# Side-chain replacements in a minibinder designed against YbgC

The target is the bacterial acyl-CoA thioester hydrolase YbgC.

Target sequence: MTINIDFDFDISKISFDTILRVRYAETDNMGVVYYGNYFTWFEVARTDVLRQLGYPYSLLEKDGVLLPVVEASARYMAPFRYDEEVLIKSKITEFNEIKIVFNYDAYRLSDMKLCTCGRTRHAFIGPDGRVLKNDPGGKVKALADLLKRYQSKASEN

Starting binder sequence: MKRFNLYLKVGDKLFYLEEIDENELKRFLSKGPYTRRLTPDLKTGYVREAFEFELDGEKYVAARIFKQ

Predicted structure:
Amino acid sequence: MTINIDFDFDISKISFDTILRVRYAETDNMGVVYYGNYFTWFEVARTDVLRQLGYPYSLLEKDGVLLPVVEASARYMAPFRYDEEVLIKSKITEFNEIKIVFNYDAYRLSDMKLCTCGRTRHAFIGPDGRVLKNDPGGKVKALADLLKRYQSKASEN
Amino acid sequence: MKRFNLYLKVGDKLFYLEEIDENELKRFLSKGPYTRRLTPDLKTGYVREAFEFELDGEKYVAARIFKQ
Repeated sequence: MTINIDFDFDISKISFDTILRVRYAETDNMGVVYYGNYFTWFEVARTDVLRQLGYPYSLLEKDGVLLPVVEASARYMAPFRYDEEVLIKSKITEFNEIKIVFNYDAYRLSDMKLCTCGRTRHAFIGPDGRVLKNDPGGKVKALADLLKRYQSKASEN
Repeated sequence: MKRFNLYLKVGDKLFYLEEIDENELKRFLSKGPYTRRLTPDLKTGYVREAFEFELDGEKYVAARIFKQ
């Protein structure tokens, strides 16, 4: 499967934090966050991971790398309500030349209760809508190298 | 309003029960934990949305197909 992207460390040990506050418009007539809005939260968290690595999604797109969702899932164990703060801990759990997978753990910040877990799987797609073959231009590898650099910097502290 | 096909899940098999609307689904989902999965078909643009949940010890799937 992986031919050009290898990690000598467990990439799932690296966690990225995103904090957001539940908006009234995100809740439904049952007083809780509508299930459809959680994937928007995961998108915010995922783009924040890429930004923290130094390769924001907008720049990836400009460089010809699209990350469409191939599969998304979430387990909802407890609801969030208006004006609660949410801590999303995001991890990259799989990463090779053809796919990247994110996991998201969403906690209620006030008591650190784990309320929702999510996962998204993405393919690396070019602007023509086709799977990127052999990482043309080295942009996927550049992202992987940024993850390696991020891990090295975190280990120094 | 979103409409879902409701199934009883027995092992790996699904047995169709009825069509439900989103308000009824949300009432079911409010009773405990549930899983939501989206599976896009990149060739057609259709997306399968499926919820898995449990009521009174029985497992259910509520699913629909929509286009992005």

All structures and effects on binding described here are estimates from a structure prediction model, and none has been measured.

## Helix 1 and the surface around target Y34 and Y35

The first design makes the binder replacements F4V, K26S and R36Y, and is disfavored by the calculation. In the starting design, the first incumbent, K26 forms a salt bridge from helix 1 to target D28 and rests against target M30 and Y34. R36, on strand 3, lies among target Y35, F39 and Y76, while F4, on strand 1, only grazes target Y35. The variant cannot be placed reliably, so its new contacts are unknown.

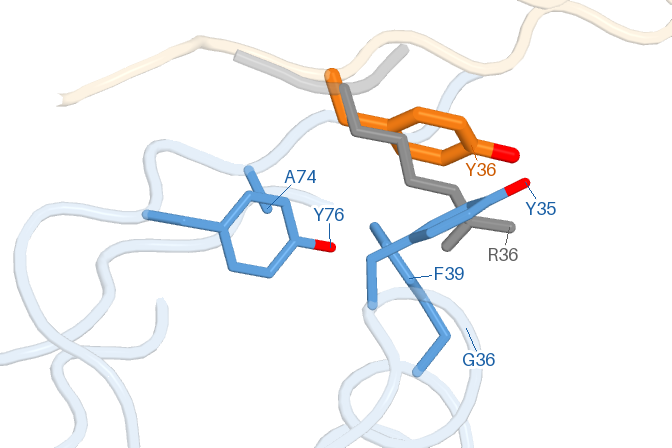
R36Y near target Y35, F39 and Y76, with the old side chain in gray, the new one in orange and target residues in blue. In every panel, a dashed line is a polar contact in that particular model; some don't hold up in repeat predictions, and the text doesn't count them.

Combining P33S with E49M makes the binder much less likely to bind, by the model. The loop residue P33 contacts target M77, and E49, on strand 4, is at the fringe of target Y35. Serine may loosen a loop that proline holds rigid, but no dependable complex emerges to test this.

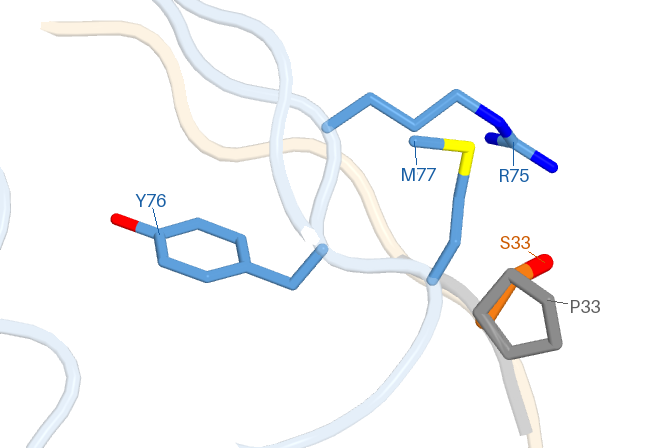
P33S beside target R75, Y76 and M77, with the variant laid onto the earlier design's pose.

L25H with K26H is predicted to destabilize the complex greatly, and the binding mode becomes uncertain. Binder L25 has no lasting target contact, so a polar ring there might act by disturbing the binder's own fold. At position 26, histidine lacks the reach and flexibility with which lysine spans target D28, M30 and Y34.

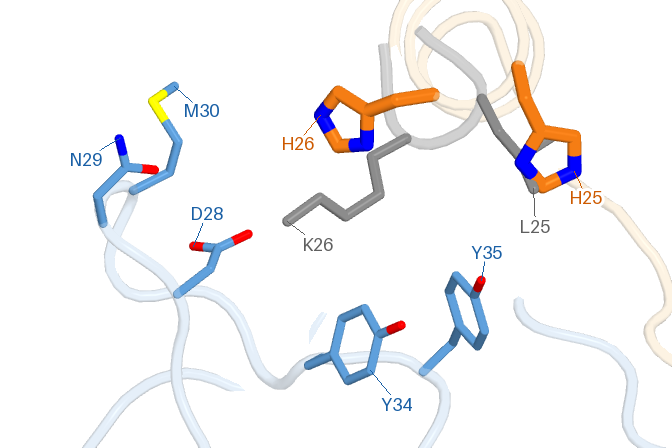
K26H and L25H with target D28, M30, Y34 and Y35.

The calculation is essentially indifferent to K26R with Q68R, and the incumbent stays. Binder R26 still lies against target M30 and Y34 but loses the salt bridge to D28, while position 68 remains clear of the target. The salt bridge therefore appears dispensable.

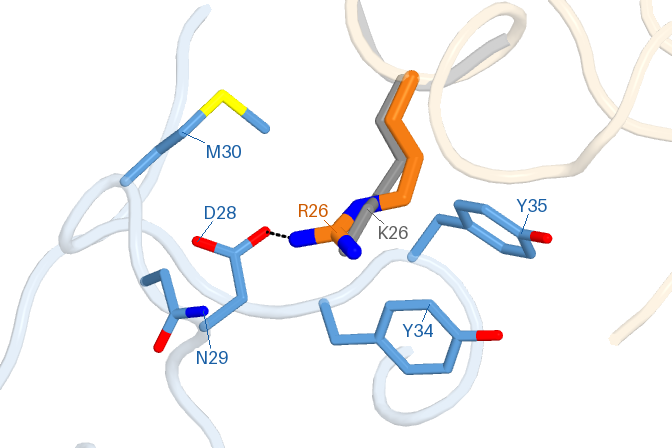
K26R near target D28, M30 and Y34.

A design with F4V and R36Y alone is less likely to bind, by the model. Binder Y36 keeps the arginine's contacts with target Y35, F39 and Y76 and its backbone hydrogen bond to A74, while V4 falls out of reach. Binder E49 gains a hydrogen bond to target Y35, but E22 and L29 lose their hydrogen bond and packing, respectively, with that ring, and K2 loses its bond to target Y34. Since this design differs from the first only in retaining K26, the lysine probably helps keep the pose defined.

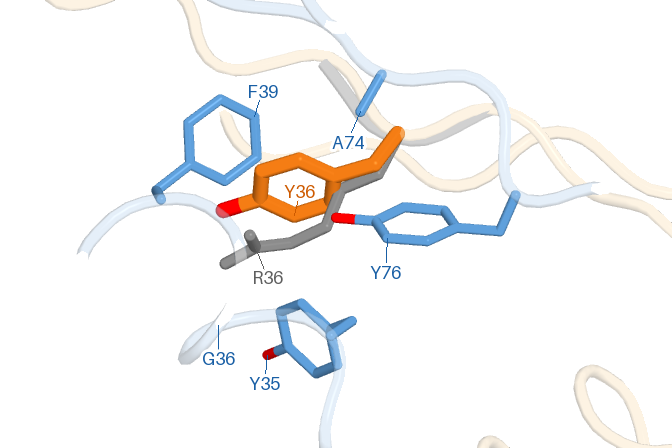
R36Y among target Y35, F39, A74 and Y76.

The calculation strongly disfavors E22K with F51L. Binder E22, on helix 1, hydrogen bonds to target Y34 and Y35, and F51, on strand 4, sits against target Y35. Lysine cannot accept hydrogen bonds as a carboxylate does, and leucine offers no aromatic face. Either change could explain why no convincing pose is found.

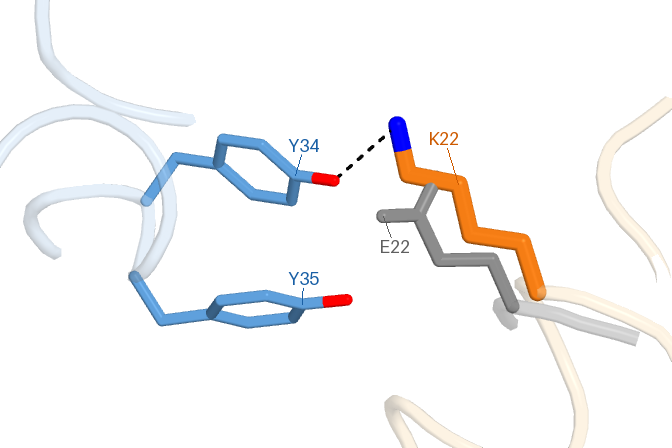
E22K beside target Y34 and Y35.

## Strand 3, helix 1 and the target's strand edge

T35L with P40I is predicted to stabilize the complex greatly, and this design becomes the incumbent. Both positions belong to binder strand 3, which already pairs with target A72, A74 and Y76. Proline has no amide hydrogen to donate, whereas I40 adds a backbone hydrogen bond with target V70 and extends the nonpolar contact from V70 to V69. L35 trades threonine's hydrogen bond to target R75 for packing against it. Binder L38 also gains side-chain contact with target A72, and L42 reaches target I125. Longer strand pairing is an attractive explanation, although neither replacement is tested alone.

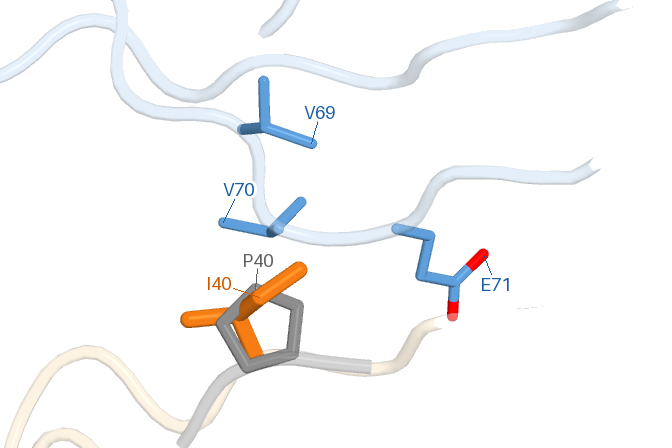
P40I alongside target V69, V70 and E71.

With F4Q, L29F and R36M added, the binder is far less likely to bind, by the model, and has no trustworthy pose. All three positions adjoin target Y35 in the incumbent: F4 marginally, L29 by packing, and R36 by packing and a hydrogen bond to its backbone. Methionine's side chain cannot donate that bond, and phenylalanine may crowd the tyrosine, but the effects cannot be separated.

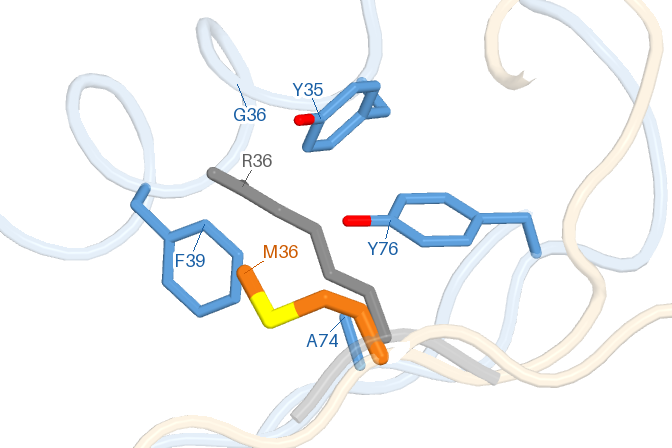
R36M near target Y35, F39 and Y76.

The design carrying L29E and L35E is disfavored by the calculation. Binder E35 stays against target R75 and adds a salt bridge to it, but E29 retains little of leucine's contact with target Y35. Binder R36 also loses its bond to the backbone of target Y35, and L38 its packing with target A72. The new charge pair apparently fails to repay the lost contacts.

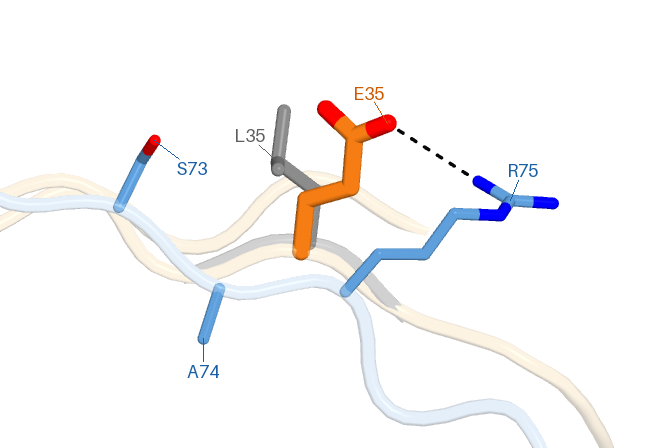
L35E beside target S73, A74 and R75.

E24I and K26L together are favored by the calculation and are carried forward in a new incumbent. Binder L26 gives up target D28 and M30 to lie against both target Y34 and Y35, and binder S30 takes over contact with M30. The bond from binder R36 to the backbone of target Y35 is lost. Leucine plausibly suits the aromatic surface, though I24, which makes no persistent target contact, could contribute through the helix itself.

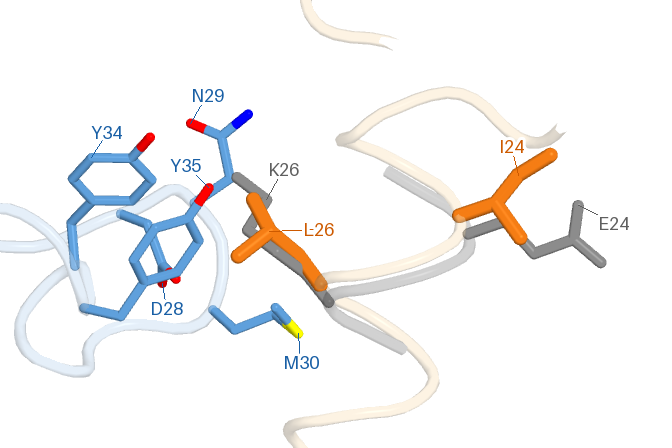
K26L and E24I with target D28, M30, Y34 and Y35.

## The strand pairing and its aromatic flank

A large destabilization of the complex is predicted for L38Y, I40K and F51I. The backbone bonds at binder positions 38 and 40 survive, but Y38 loses side-chain contact with target A72, K40 loses V69, and I51 no longer reaches target Y35. Binder K2 and E22 both release target Y34. In exchange, K2 bonds to target Y35, and binder R37 forms a salt bridge with target E71 and touches S73. Backbone pairing and new polar contacts seem unable to make up for the poorer side-chain fit.

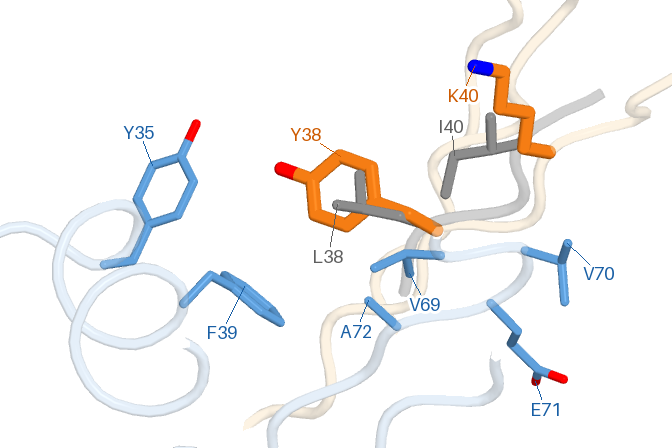
L38Y and I40K near target F39, V69, V70 and A72.

Y34W with R37E is strongly disfavored by the calculation, which yields no reliable pose. The binder's Y34 fits against target Y35 and Y76 and pairs with the Y76 backbone, a site where tryptophan may be too bulky. Binder R37 only brushes target A72 and S73, but a glutamate there could be repelled by the nearby target E71.

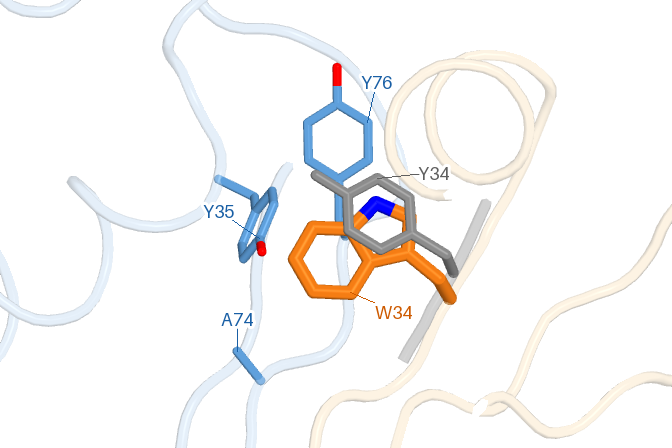
Binder Y34W with target Y35, A74 and Y76.

The model also finds binding much less likely after P33N and Y34F, and leaves the complex unresolved. The affected contacts are those of binder P33 with target M77 and binder Y34 with target Y35 and Y76. Phenylalanine removes only a hydroxyl that has no identified bond to the target, so these contacts do not readily explain so large an effect.

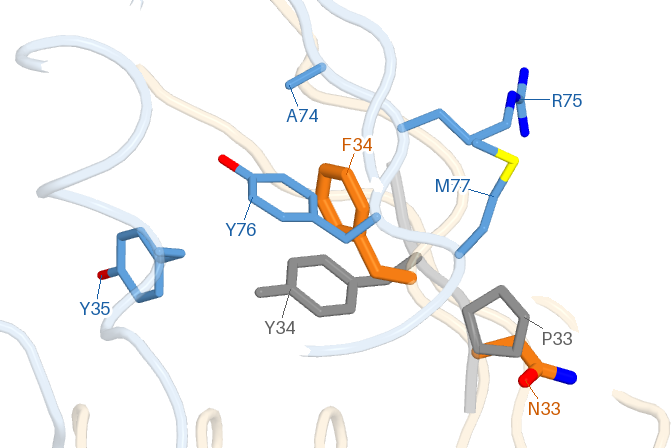
Binder Y34F and P33N near target Y35, Y76 and M77, with the variant laid onto the earlier design's pose.

Introducing R37K, I40E and F51M is predicted to destabilize the complex severely. R37K keeps the charge at a marginal contact, whereas I40E puts a carboxylate where isoleucine meets target V69 and V70, and F51M removes a ring from beside target Y35. The latter two are the likelier causes, though the variant's placement is too uncertain to confirm this.

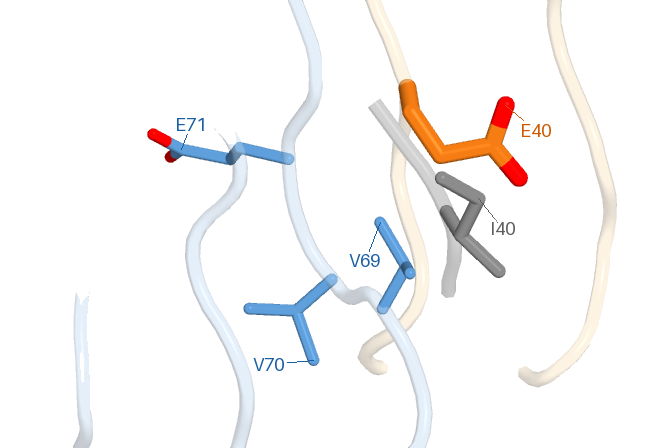
I40E by target V69, V70 and E71, with the variant laid onto the earlier design's pose.

L38Y with E49D leaves the binder less likely to bind, by the model. Here binder Y38 keeps leucine's contacts with target F39 and A72, while the shorter D49 loses a faint contact with target Y35. Binder R36 ceases to touch target Y76, and I40 separates from target V69. The larger ring may be nudging its strand neighbors out of place.

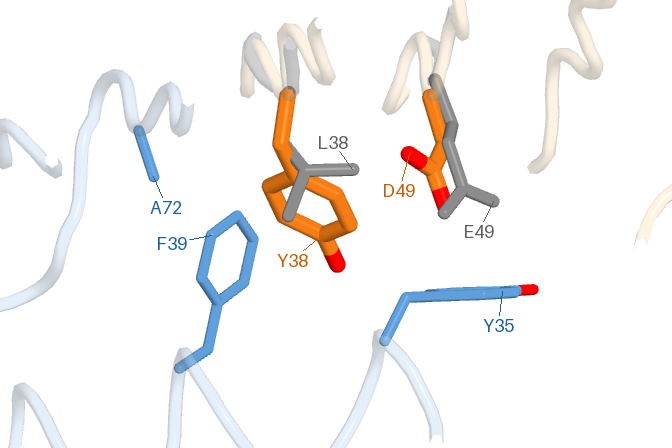
L38Y and E49D with target Y35, F39 and A72.

The calculation heavily disfavors L26G with R36A. Glycine removes binder position 26 from target Y34 and Y35 and may also weaken the helix, where E22 loses its hydrogen bonds to both tyrosines. Binder A36 keeps its backbone bond to target A74 and still touches Y35 and Y76, but falls short of F39. A new contact between binder R37 and target S73 appears to compensate little.

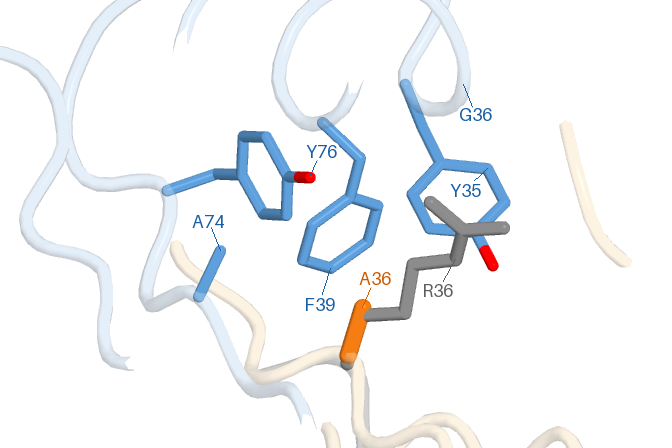
R36A among target Y35, F39, A74 and Y76.

P33E, R36Q and T39I together are predicted to stabilize the complex, and the design replaces the incumbent. Binder E33 maintains contact with target M77, showing that proline is not essential there. Q36 keeps the backbone bond to target A74 and exchanges arginine's aromatic packing for a hydrogen bond to target Y76. I39, like the threonine before it, only skims target V70, though isoleucine is well suited to a strand. The new hydrogen bond may help, but the credit belongs to the set.

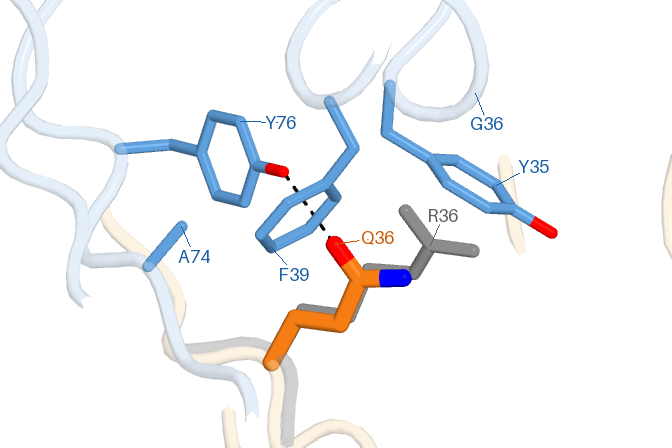
R36Q with target Y35, F39, A74 and Y76.

## The complex as a whole

The best design carries E24I, K26L, P33E, T35L, R36Q, T39I and P40I. The calculation strongly favors it over the starting design and models its interface with confidence.

Final binder sequence: MKRFNLYLKVGDKLFYLEEIDENILLRFLSKGEYLQRLIIDLKTGYVREAFEFELDGEKYVAARIFKQ

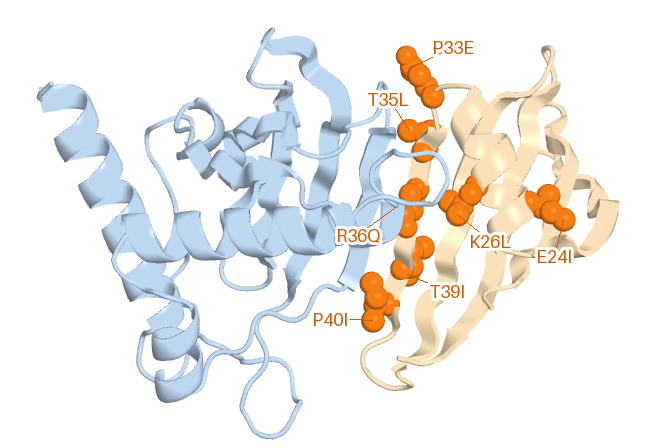
The whole final complex, with the target in pale blue, the binder in pale orange and side chains that differ from the start as orange spheres.

The predictions favor a binder strand whose positions 34, 36, 38 and 40 pair with the backbone of target Y76, A74, A72 and V70. Along it they favor tyrosine at 34, leucine at 35 against target R75, glutamine at 36 to bond with target Y76, and leucine at 38 against target F39 and A72. Binder I40 and L42 supply aliphatic contact with target P68, V69, V70 and I125.

The other anchor is the target's Y34 and Y35 pair. Here the favored binder offers hydrogen bonds from K2 and E22, with nonpolar cover from L26 and F51. Salt bridges to target D28, E71 and R75 appear unnecessary.

Because every design changes several positions, the cautions are inferences. The predictions argue against proline or a charge at binder position 40, tyrosine at 36 or 38, glycine or histidine at 26, a charge reversal at 22, and replacing L29, Y34 or F51. They favor continuous strand pairing and closely fitted nonpolar side chains, with hydrogen-bonding groups aimed at the target's tyrosines.